Minibinder design against a siphovirus-type tail component domain

Target, a siphovirus-type tail component C-terminal domain-containing protein: MITEDIPSNDLGGKVGGDFVISNLGEGYKATNFPDAKGWVGAGTKRGLPKAMTDFQITYKCIVEQKGKGAGRTAQHIYDSDGKLLASIGYENKYHDRKIGHIVVTLYNQKGDPKKIYDYQNKPIMYNLDRIVVYMRLRRVGNKFSIKTWKFDHIKDPDRRKPIDMDEKEWIDGGKFYQRPASIIAIYSAKYNGYKWMEMNGLGSFNTEILPKPKGARDVIIQKGDLVKIDMQAKSVVINEEPMLSEKSFGSNYFNVDSGYSELIIQPENVFDTTVKWQDRYL

Starting binder, 65 residues: RDFKDVEVKITEQETKDAYFYNIEFTDKKYGTSQFINIQLSMKLYKKLKKKKINLILILEVKKDQ

In silico complex, binder last:
């Protein structure tokens, strides 16, 4: 049993189990859940490269459900003190039909929750046995922006036609939810005694968003660019132009499941990737 | 086009089960940032390190975005 935890009370559950490489060829899934009452889930967290005042974070899951089921998965965002700041996730609490909810909750300095988004699946989703759910939370100043979209994973595996889309804005008028984001975590759980709906292909994508001055470029690396990364040399070349780099080393230990994850590149679905293996003599 | 005002910062993190290689691109004139994150399983990372194998990644940004 993994003994390092994320706070279980942020989803009302206990932490246990492992993350393994998804059998669907992308992301992770939770497995090896302990035999305990109520919600039981695997969790893992990671420090961000720096504290983010403004951010955009996209969470993804692939949900497989045939009939009623209970399950939840979320991305949690914490401040530098390890206090919960926000949660975005997908859940079903054993509804009479395949009704899933996308939920976003913010937390003030005292830990008090504020649900700012609760989007129920629409009827187009009820007969789909496996769906891909994307959930994006963006903070720029005191404005939170939420975008959600889904795909039929079976009939649209390349994700060409998003369905059941929604958007919402929410203003933090009291400025209770402005703490910098410093830590992210993924949590994925079942409810013991109820039929499990599988949460699979779990992935998280993070983007720091800074206010742009007029004239600032929207992206640095844009469509058609080629980025070559030599991991040993710590060099980056964009379209044959070498980039100066500042090397830094941080050691934060995360409880990642003991399963096998080969190579993951984020942001997802942005790159056509070639990997070259090279023998080195030093 | 040129990248003279772009700073690149590489941060590595080792955990019990995974190795992270984070690349931050910053426009020094305007302070905007963009990230690429590379994660290796710890089994793969240790194997590459033991065998002294380097990874060179070539990432082409898709034009249809």
């Amino acid at each position: 049993m993994i003994t390092e935890d994320i706070p279980s009370n942020d989803l009302g559950g206990k932490v246990g189990g492992d993350f393994v490489i998804s059998n669907l060829g992308e992301g992770y899934k939770a497995t090896n859940f302990p035999d305990a009452k109520g919600w039981v889930g695997a969790g893992t967290k990671r420090g961000l490269p720096k504290a983010m005042t403004d951010f955009q974070i996209t969470y993804k899951c692939i949900v497989e459900q045939k009939g009623k089921g209970a399950g939840r998965t979320a991305q949690h965002i914490y401040d530098s003190d390890g206090k919960l700041l926000a949660s975005i996730g997908y859940e079903n609490k054993y509804h009479d039909r395949k009704i899933g909810h996308i939920v976003v909750t913010l937390y003030n300095q005292k830990g008090d929750p504020k649900k700012i988004y609760d989007y129920q699946n629409k009827p187009i989703m009820y007969n789909l046995d496996r769906i891909v759910v994307y959930m994006r939370l963006r903070r720029v100043g005191n404005k939170f922006s939420i975008k959600t979209w889904k795909f039929d994973h079976i009939k649209d595996p390349d994700r060409r036609k998003p369905i059941d889309m929604d958007e919402k804005e929410w203003i933090d008028g009291g400025k209770f939810y402005q703490r910098p984001a410093s830590i992210i975590a993924i949590y994925s759980a079942k409810y013991n005694g109820y039929k499990w709906m599988e949460m699979n292909g779990l992935g998280s994508f993070n983007t720091e968003i800074l206010p742009k001055p007029k004239g600032a470029r929207d992206v640095i690396i844009q469509k058609g660019d080629l980025v070559k990364i030599d991991m040993q040399a710590k060099s980056v070349v964009i379209n044959e132009e070498p980039m100066l780099s500042e090397k830094s080393f941080g050691s934060n230990y995360f409880n990642v499941d003991s399963g096998y994850s080969e190579l993951i590149i984020q942001p997802e679905n942005v790159f056509d990737t070639t990997v070259k293996w090279q023998d080195r003599y030093l | 086009r040129d990248f003279k005002d772009v700073e690149v910062k590489i941060t590595e993190q080792e955990t019990k089960d995974a190795y992270f290689y984070n690349i931050e691109f910053t426009d020094k004139k305007y302070g905007t940032s963009q990230f690429i994150n590379i994660q290796l399983s710890m089994k793969l990372y240790k194997k590459l390190k033991k065998k002294k194998i380097n990874l060179i990644l070539i990432l082409e940004v898709k034009k249809d975005q």

The site consists largely of target strands, with hydrophobic residues such as Ile220, Ile229, Met231, Phe271 and Trp277 among polar neighbours. The binder has four strands and a helix, and its fourth strand pairs with target backbone on both sides. All structures and outcomes here come from computation, and none is a laboratory measurement. Each candidate is compared with the incumbent, the best design so far.

1. What does Leu57Ile do in the binder's fourth strand? Prediction: The candidate ranks level with the incumbent and is not kept. Isoleucine retains the backbone hydrogen bond to target Ile229 and the packing against Met231, Ile265 and Val275. This hydrophobic spot appears to accept either isomer.

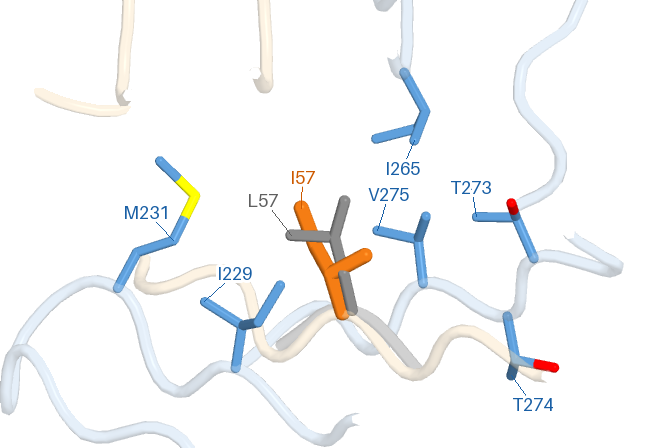
Leu57Ile beside target Ile229, Met231, Ile265 and Val275, with the old side chain gray, the new one orange and target residues blue. Throughout, dashed lines are the polar contacts of just the one model drawn; the description keeps to bonds found in a majority of the models.

2. How do Arg1Glu, Gln13Glu, Tyr21Ala and Leu48Ala fare together? Prediction: The ranking hardly moves, and the incumbent stays. Binder position 1 loses its salt bridge to target Asp225, and position 13 loses only glancing contacts. Ala21 gives up tyrosine's packing and hydrogen bond at target Met231, while Ala48 in the helix still reaches Trp277. Binder Tyr19 now lies against Met231 and may compensate, but the individual effects cannot be separated.

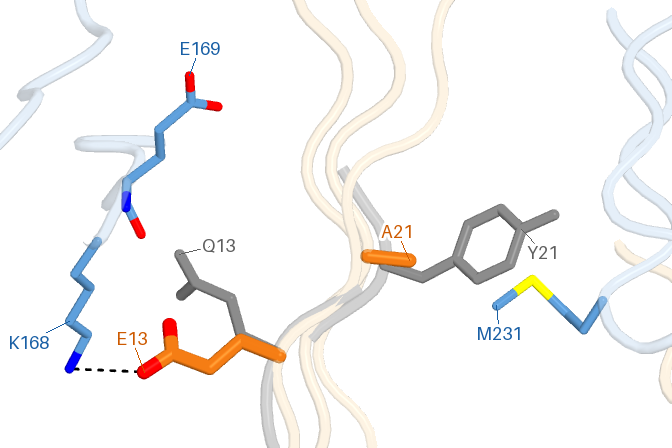
Gln13Glu and Tyr21Ala, with target Lys168, Glu169 and Met231.

3. What follows from Glu24Val in the second strand? Prediction: It performs about as well in silico and is set aside. The glutamate has no lasting target contact at this stage, and valine only grazes target Arg46. The pose shifts, but little is traded at the mutated position.

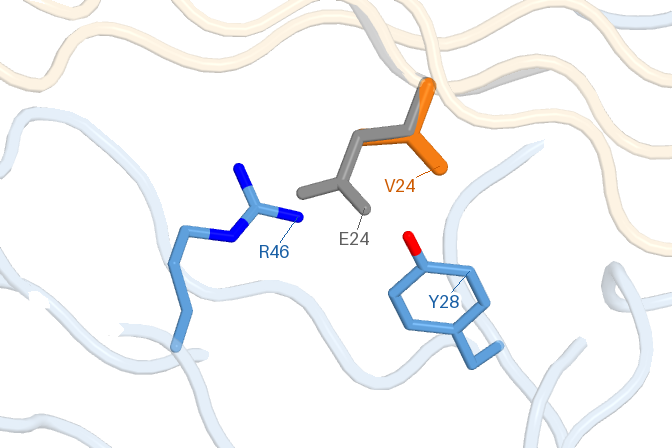
Glu24Val near target Tyr28 and Arg46.

4. How does the fourth strand respond to Leu59Tyr? Prediction: The candidate ranks lower and is dropped. Leucine bonds through its backbone to target Val227 and sits among Ile229, Ile265, Phe271 and Thr273. The tyrosine variant yields no reliable pose, so its contacts are unknown. A larger ring with a polar tip may fit poorly in this mostly hydrophobic space.

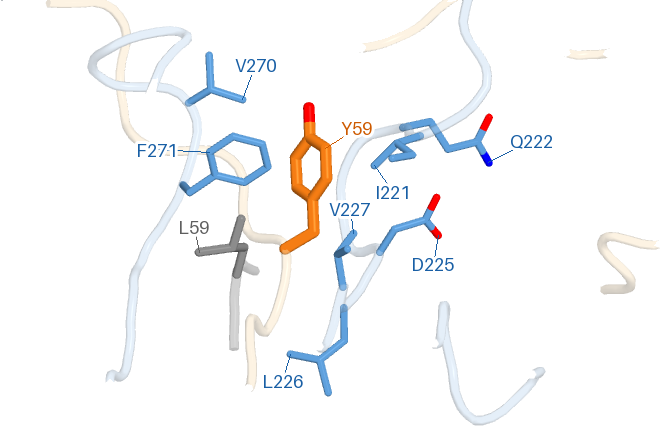
Leu59Tyr laid onto the earlier pose, near target Ile221, Val227 and Phe271.

5. What comes of reversing a loop charge with Lys29Glu? Prediction: It outperforms the incumbent in silico and replaces it. Lysine makes no persistent target contact, and glutamate merely brushes target Pro49 and Ile209. Elsewhere, binder Asp2 gains a backbone hydrogen bond to Arg217, while binder Val8 leaves Val236. A negative charge might suit nearby target Lys50, but these contacts do not explain the gain.

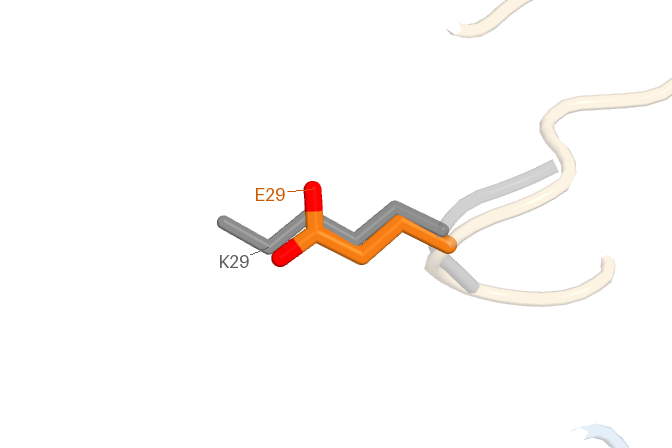
Lys29Glu, with no target residue near enough to be drawn.

6. What is the joint effect of Asn37Pro, Lys51Arg, Lys63Tyr and Gln65Phe? Prediction: The set is predicted to stabilize the complex, and all four mutations are carried forward. In the third strand, Pro37 loses asparagine's side-chain hydrogen bond to target Gln266 but keeps the backbone one, and rests against Ile21, Tyr28 and Gln266. At the C-terminus, Phe65 covers target Ile221, Pro267, Val270 and Phe271, where glutamine was almost free.

Arg51 in the helix, like lysine before it, has no stable contact, and Tyr63 loses its predecessor's contacts with target Lys223 and Gly224 apart from a light touch on the former. Binder Gln13 and Thr15 also engage target Asp18. Added hydrophobic burial is a plausible cause, though no single mutation can take the credit.

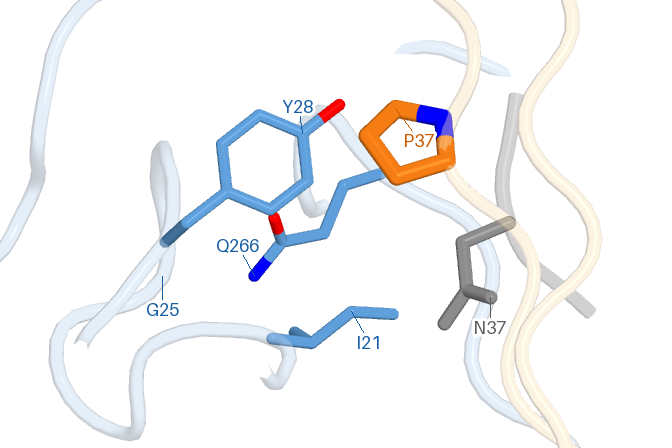
Asn37Pro with target Ile21, Gly25, Tyr28 and Gln266.

7. What does Gln13Glu do on its own in the first strand? Prediction: It underperforms in silico and is discarded. Glutamine's hydrogen bond to target Asp18 disappears, as does binder Thr15's contact there. Glutamate lacks the amide donor and probably repels the aspartate. That would fit its apparent tolerance in candidate 2, when Gln13 had no such bond to lose.

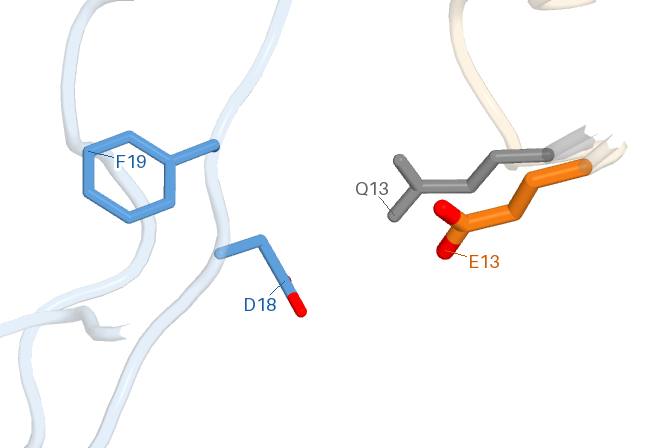
Gln13Glu beside target Asp18 and Phe19.

8. Where does the loop mutation Tyr30Phe rank? Prediction: Lower than the incumbent, which remains. Phenylalanine keeps the backbone bond to target Ile209 and the packing on Pro213 and Ala216, but loses the hydrogen bond to Glu208 and the packing against Glu208 and Lys212. The hydroxyl seems to anchor the ring to this charged patch.

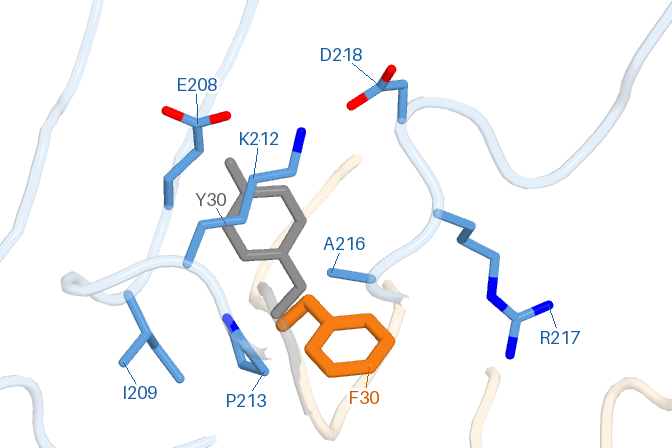
Tyr30Phe among target Glu208, Ile209, Lys212, Pro213 and Ala216.

9. How does Lys62Arg, just past the fourth strand, compare? Prediction: The ranking is essentially unchanged, so lysine stays. Both residues form a salt bridge with target Asp272 and a backbone bond with Val270, although arginine gives up contact with Phe271. Either positive side chain appears to serve.

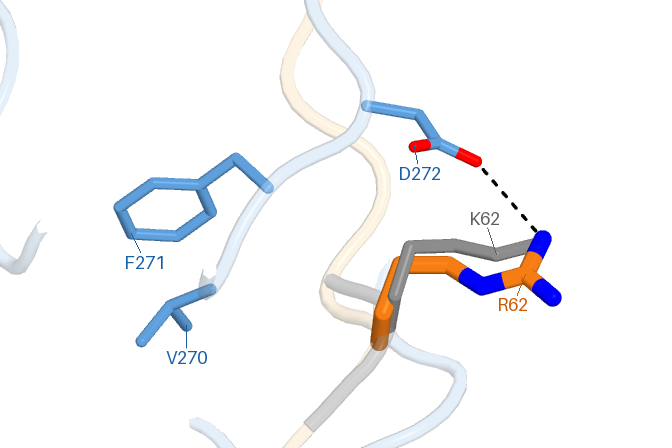
Lys62Arg next to target Val270, Phe271 and Asp272.

10. What happens with Gln34Tyr in the third strand? Prediction: The candidate ranks far lower and is rejected. Glutamine's side chain hydrogen bonds to the backbone of target Ile220 and Ile221. Tyrosine still lies against both residues but makes neither bond, and binder Phe3 loses its hold on Ile220. Despite its hydrophobic side chains, this target segment seems to need a polar partner for its backbone.

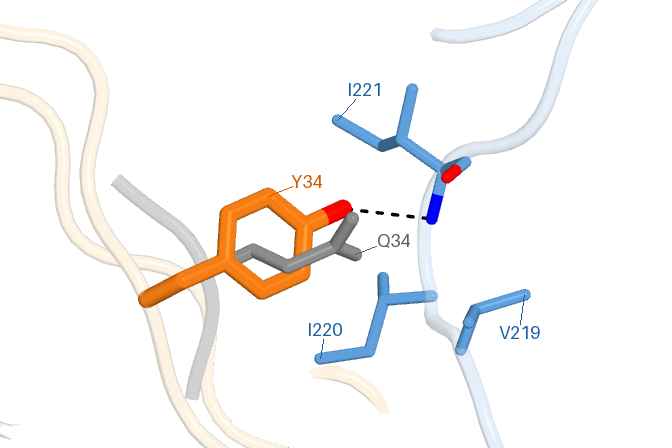
Gln34Tyr against target Val219, Ile220 and Ile221.

11. How do Lys9Arg, Phe35Met, Gln39Leu and Phe65His perform as a group? Prediction: They are predicted to destabilize the complex, and none is kept. Arg9 in the first strand brings positive charge close to target Arg46. In the third strand, Met35 loses phenylalanine's packing on Ser204 and Phe205, and Leu39 cannot make glutamine's hydrogen bond to the backbone of Ile21. Terminal His65 retains Pro267 and Val270 but loses Ile221 and Phe271. Any of these changes could contribute.

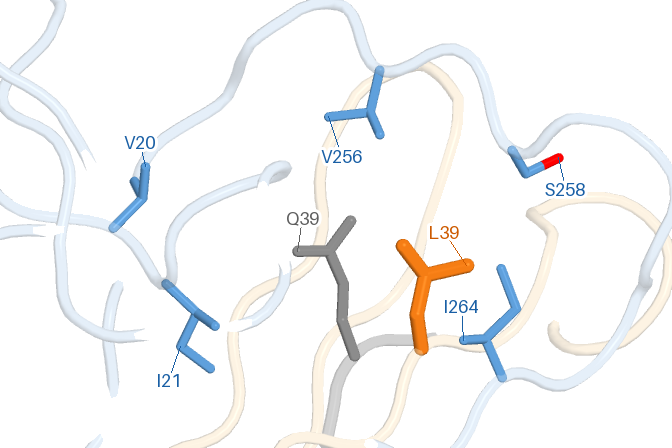
Gln39Leu with target Val20, Ile21 and Ile264.

12. What is the result of Leu40Tyr in the third strand? Prediction: It ranks below the incumbent and goes no further. Tyrosine keeps leucine's contact with target Leu263 and adds Met231, but binder Gln39 loses its bond to Ile21 and binder Gly31 its bond to Thr207. The larger ring may nudge the strand out of place, costing more than the extra packing returns.

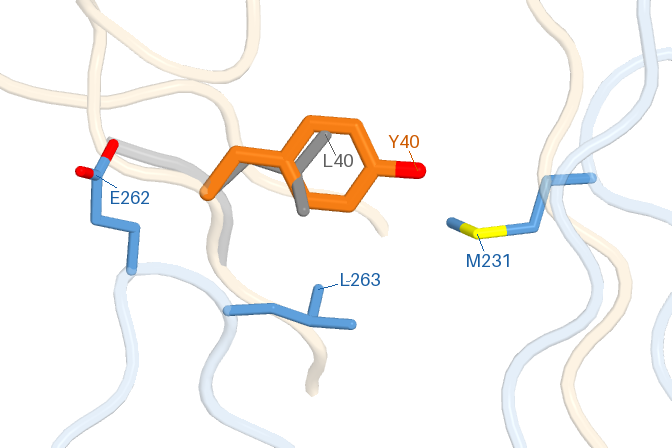
Leu40Tyr near target Met231, Glu262 and Leu263.

13. What does Glu60Ala change in the fourth strand? Prediction: The two designs rank about equally, and the incumbent holds. Alanine removes a negative charge near target Asp272 but also gives up packing on Leu226, while the backbone bond to Asp272 survives. The effects may cancel, or this side chain may matter little.

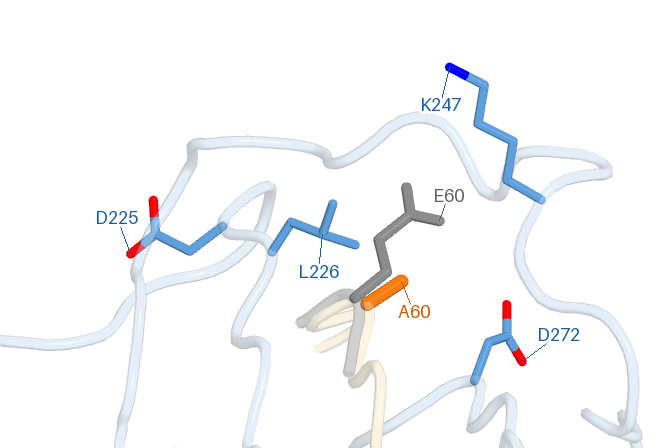
Glu60Ala near target Leu226 and Asp272.

14. How does the binder's helix take Lys47Pro? Prediction: The candidate underperforms by a wide margin in silico and is dropped. Lysine only skims target Trp277, whereas proline meets Asp257 in a shifted pose. Binder Gln13 and Thr15 lose target Asp18, and binder Arg1 loses a bond to Ile220. Proline lacks a backbone amide hydrogen and probably distorts the helix, which could account for these distant losses.

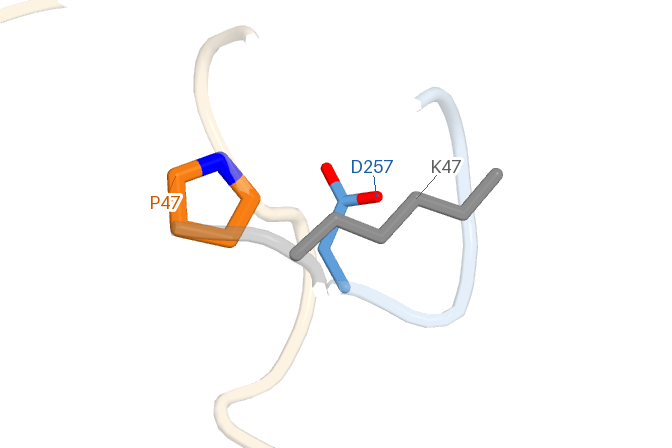
Lys47Pro with target Asp257.

15. What does Val61Ile do at the end of the fourth strand? Prediction: It ranks lower, so valine is retained. Isoleucine keeps the backbone bonds to target Gly224 and Asp225 and all of valine's packing partners, adding Ile221. Yet binder Leu57 loses contact with Ile229, and binder Ile23 with Val236. The site may already be full, so that even an extra methylene disturbs packing farther away.

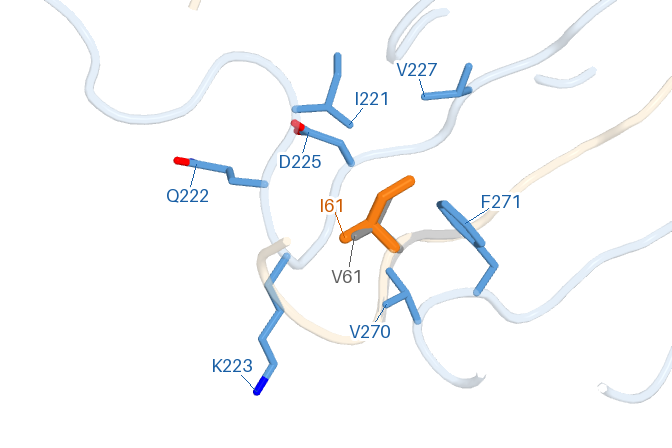
Val61Ile among target Ile221, Gln222, Lys223, Asp225 and Phe271.

16. How does Phe20Leu fare in the second strand? Prediction: It ranks higher and becomes the incumbent. Phenylalanine lies against target Ile21 and Tyr28, whereas leucine contacts Val20. Binder Lys16 and Lys52 gain packing on Asn32 and Arg280, respectively. The smaller side chain may settle more easily here, though the contacts give no decisive reason. Binder Thr26 loses its hydrogen bond to target Arg46, as it does in several lower-ranked candidates, so that loss alone is unlikely to explain them.

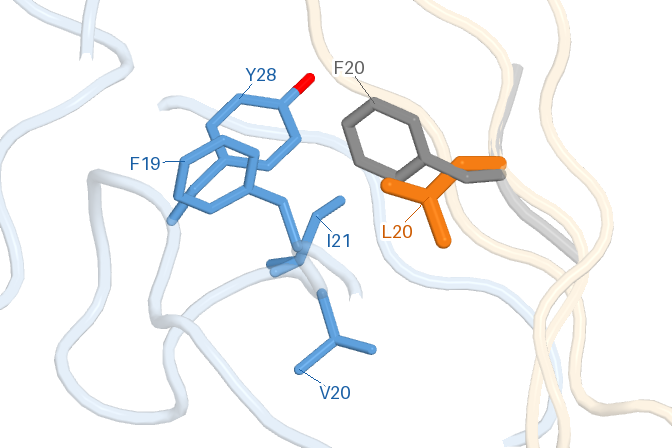
Phe20Leu beside target Phe19, Val20, Ile21 and Tyr28.

The best design overall is candidate 16, carrying Phe20Leu, Lys29Glu, Asn37Pro, Lys51Arg, Lys63Tyr and Gln65Phe. It ranks far above the start, and its interface is predicted with confidence. In this model, binder Glu29 forms a salt bridge with target Lys50.

Final sequence: RDFKDVEVKITEQETKDAYLYNIEFTDKEYGTSQFIPIQLSMKLYKKLKKRKINLILILEVKYDF

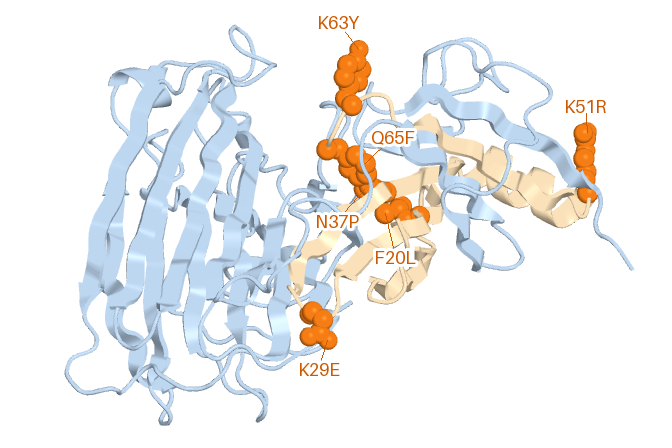
The final complex, with the target pale blue, the binder pale orange and side chains that differ from the start as orange spheres.

What does this target want from a binder? The predictions favor a strand, binder residues 54 to 61, that pairs with target backbone on both sides and presents fitted aliphatic side chains: leucine or isoleucine at 57, leucine at 59 and valine at 61. In the third strand they favor leucine at 40 and glutamine at 34, whose amide reaches the backbone of target Ile220 and Ile221. Binder position 13 prefers glutamine toward target Asp18, position 30 tyrosine toward Glu208, and position 62 accepts lysine or arginine toward Asp272.

Leu20 and Glu29 each improve the binder's ranking, while Pro37, Phe65, Phe35 and Gln39 have support only from grouped mutations. The predictions disfavor the bulkier replacements tried at 40, 59 and 61, loss of the hydrogen-bonding groups at 30 and 34, an acid facing target Asp18, and proline at helix position 47.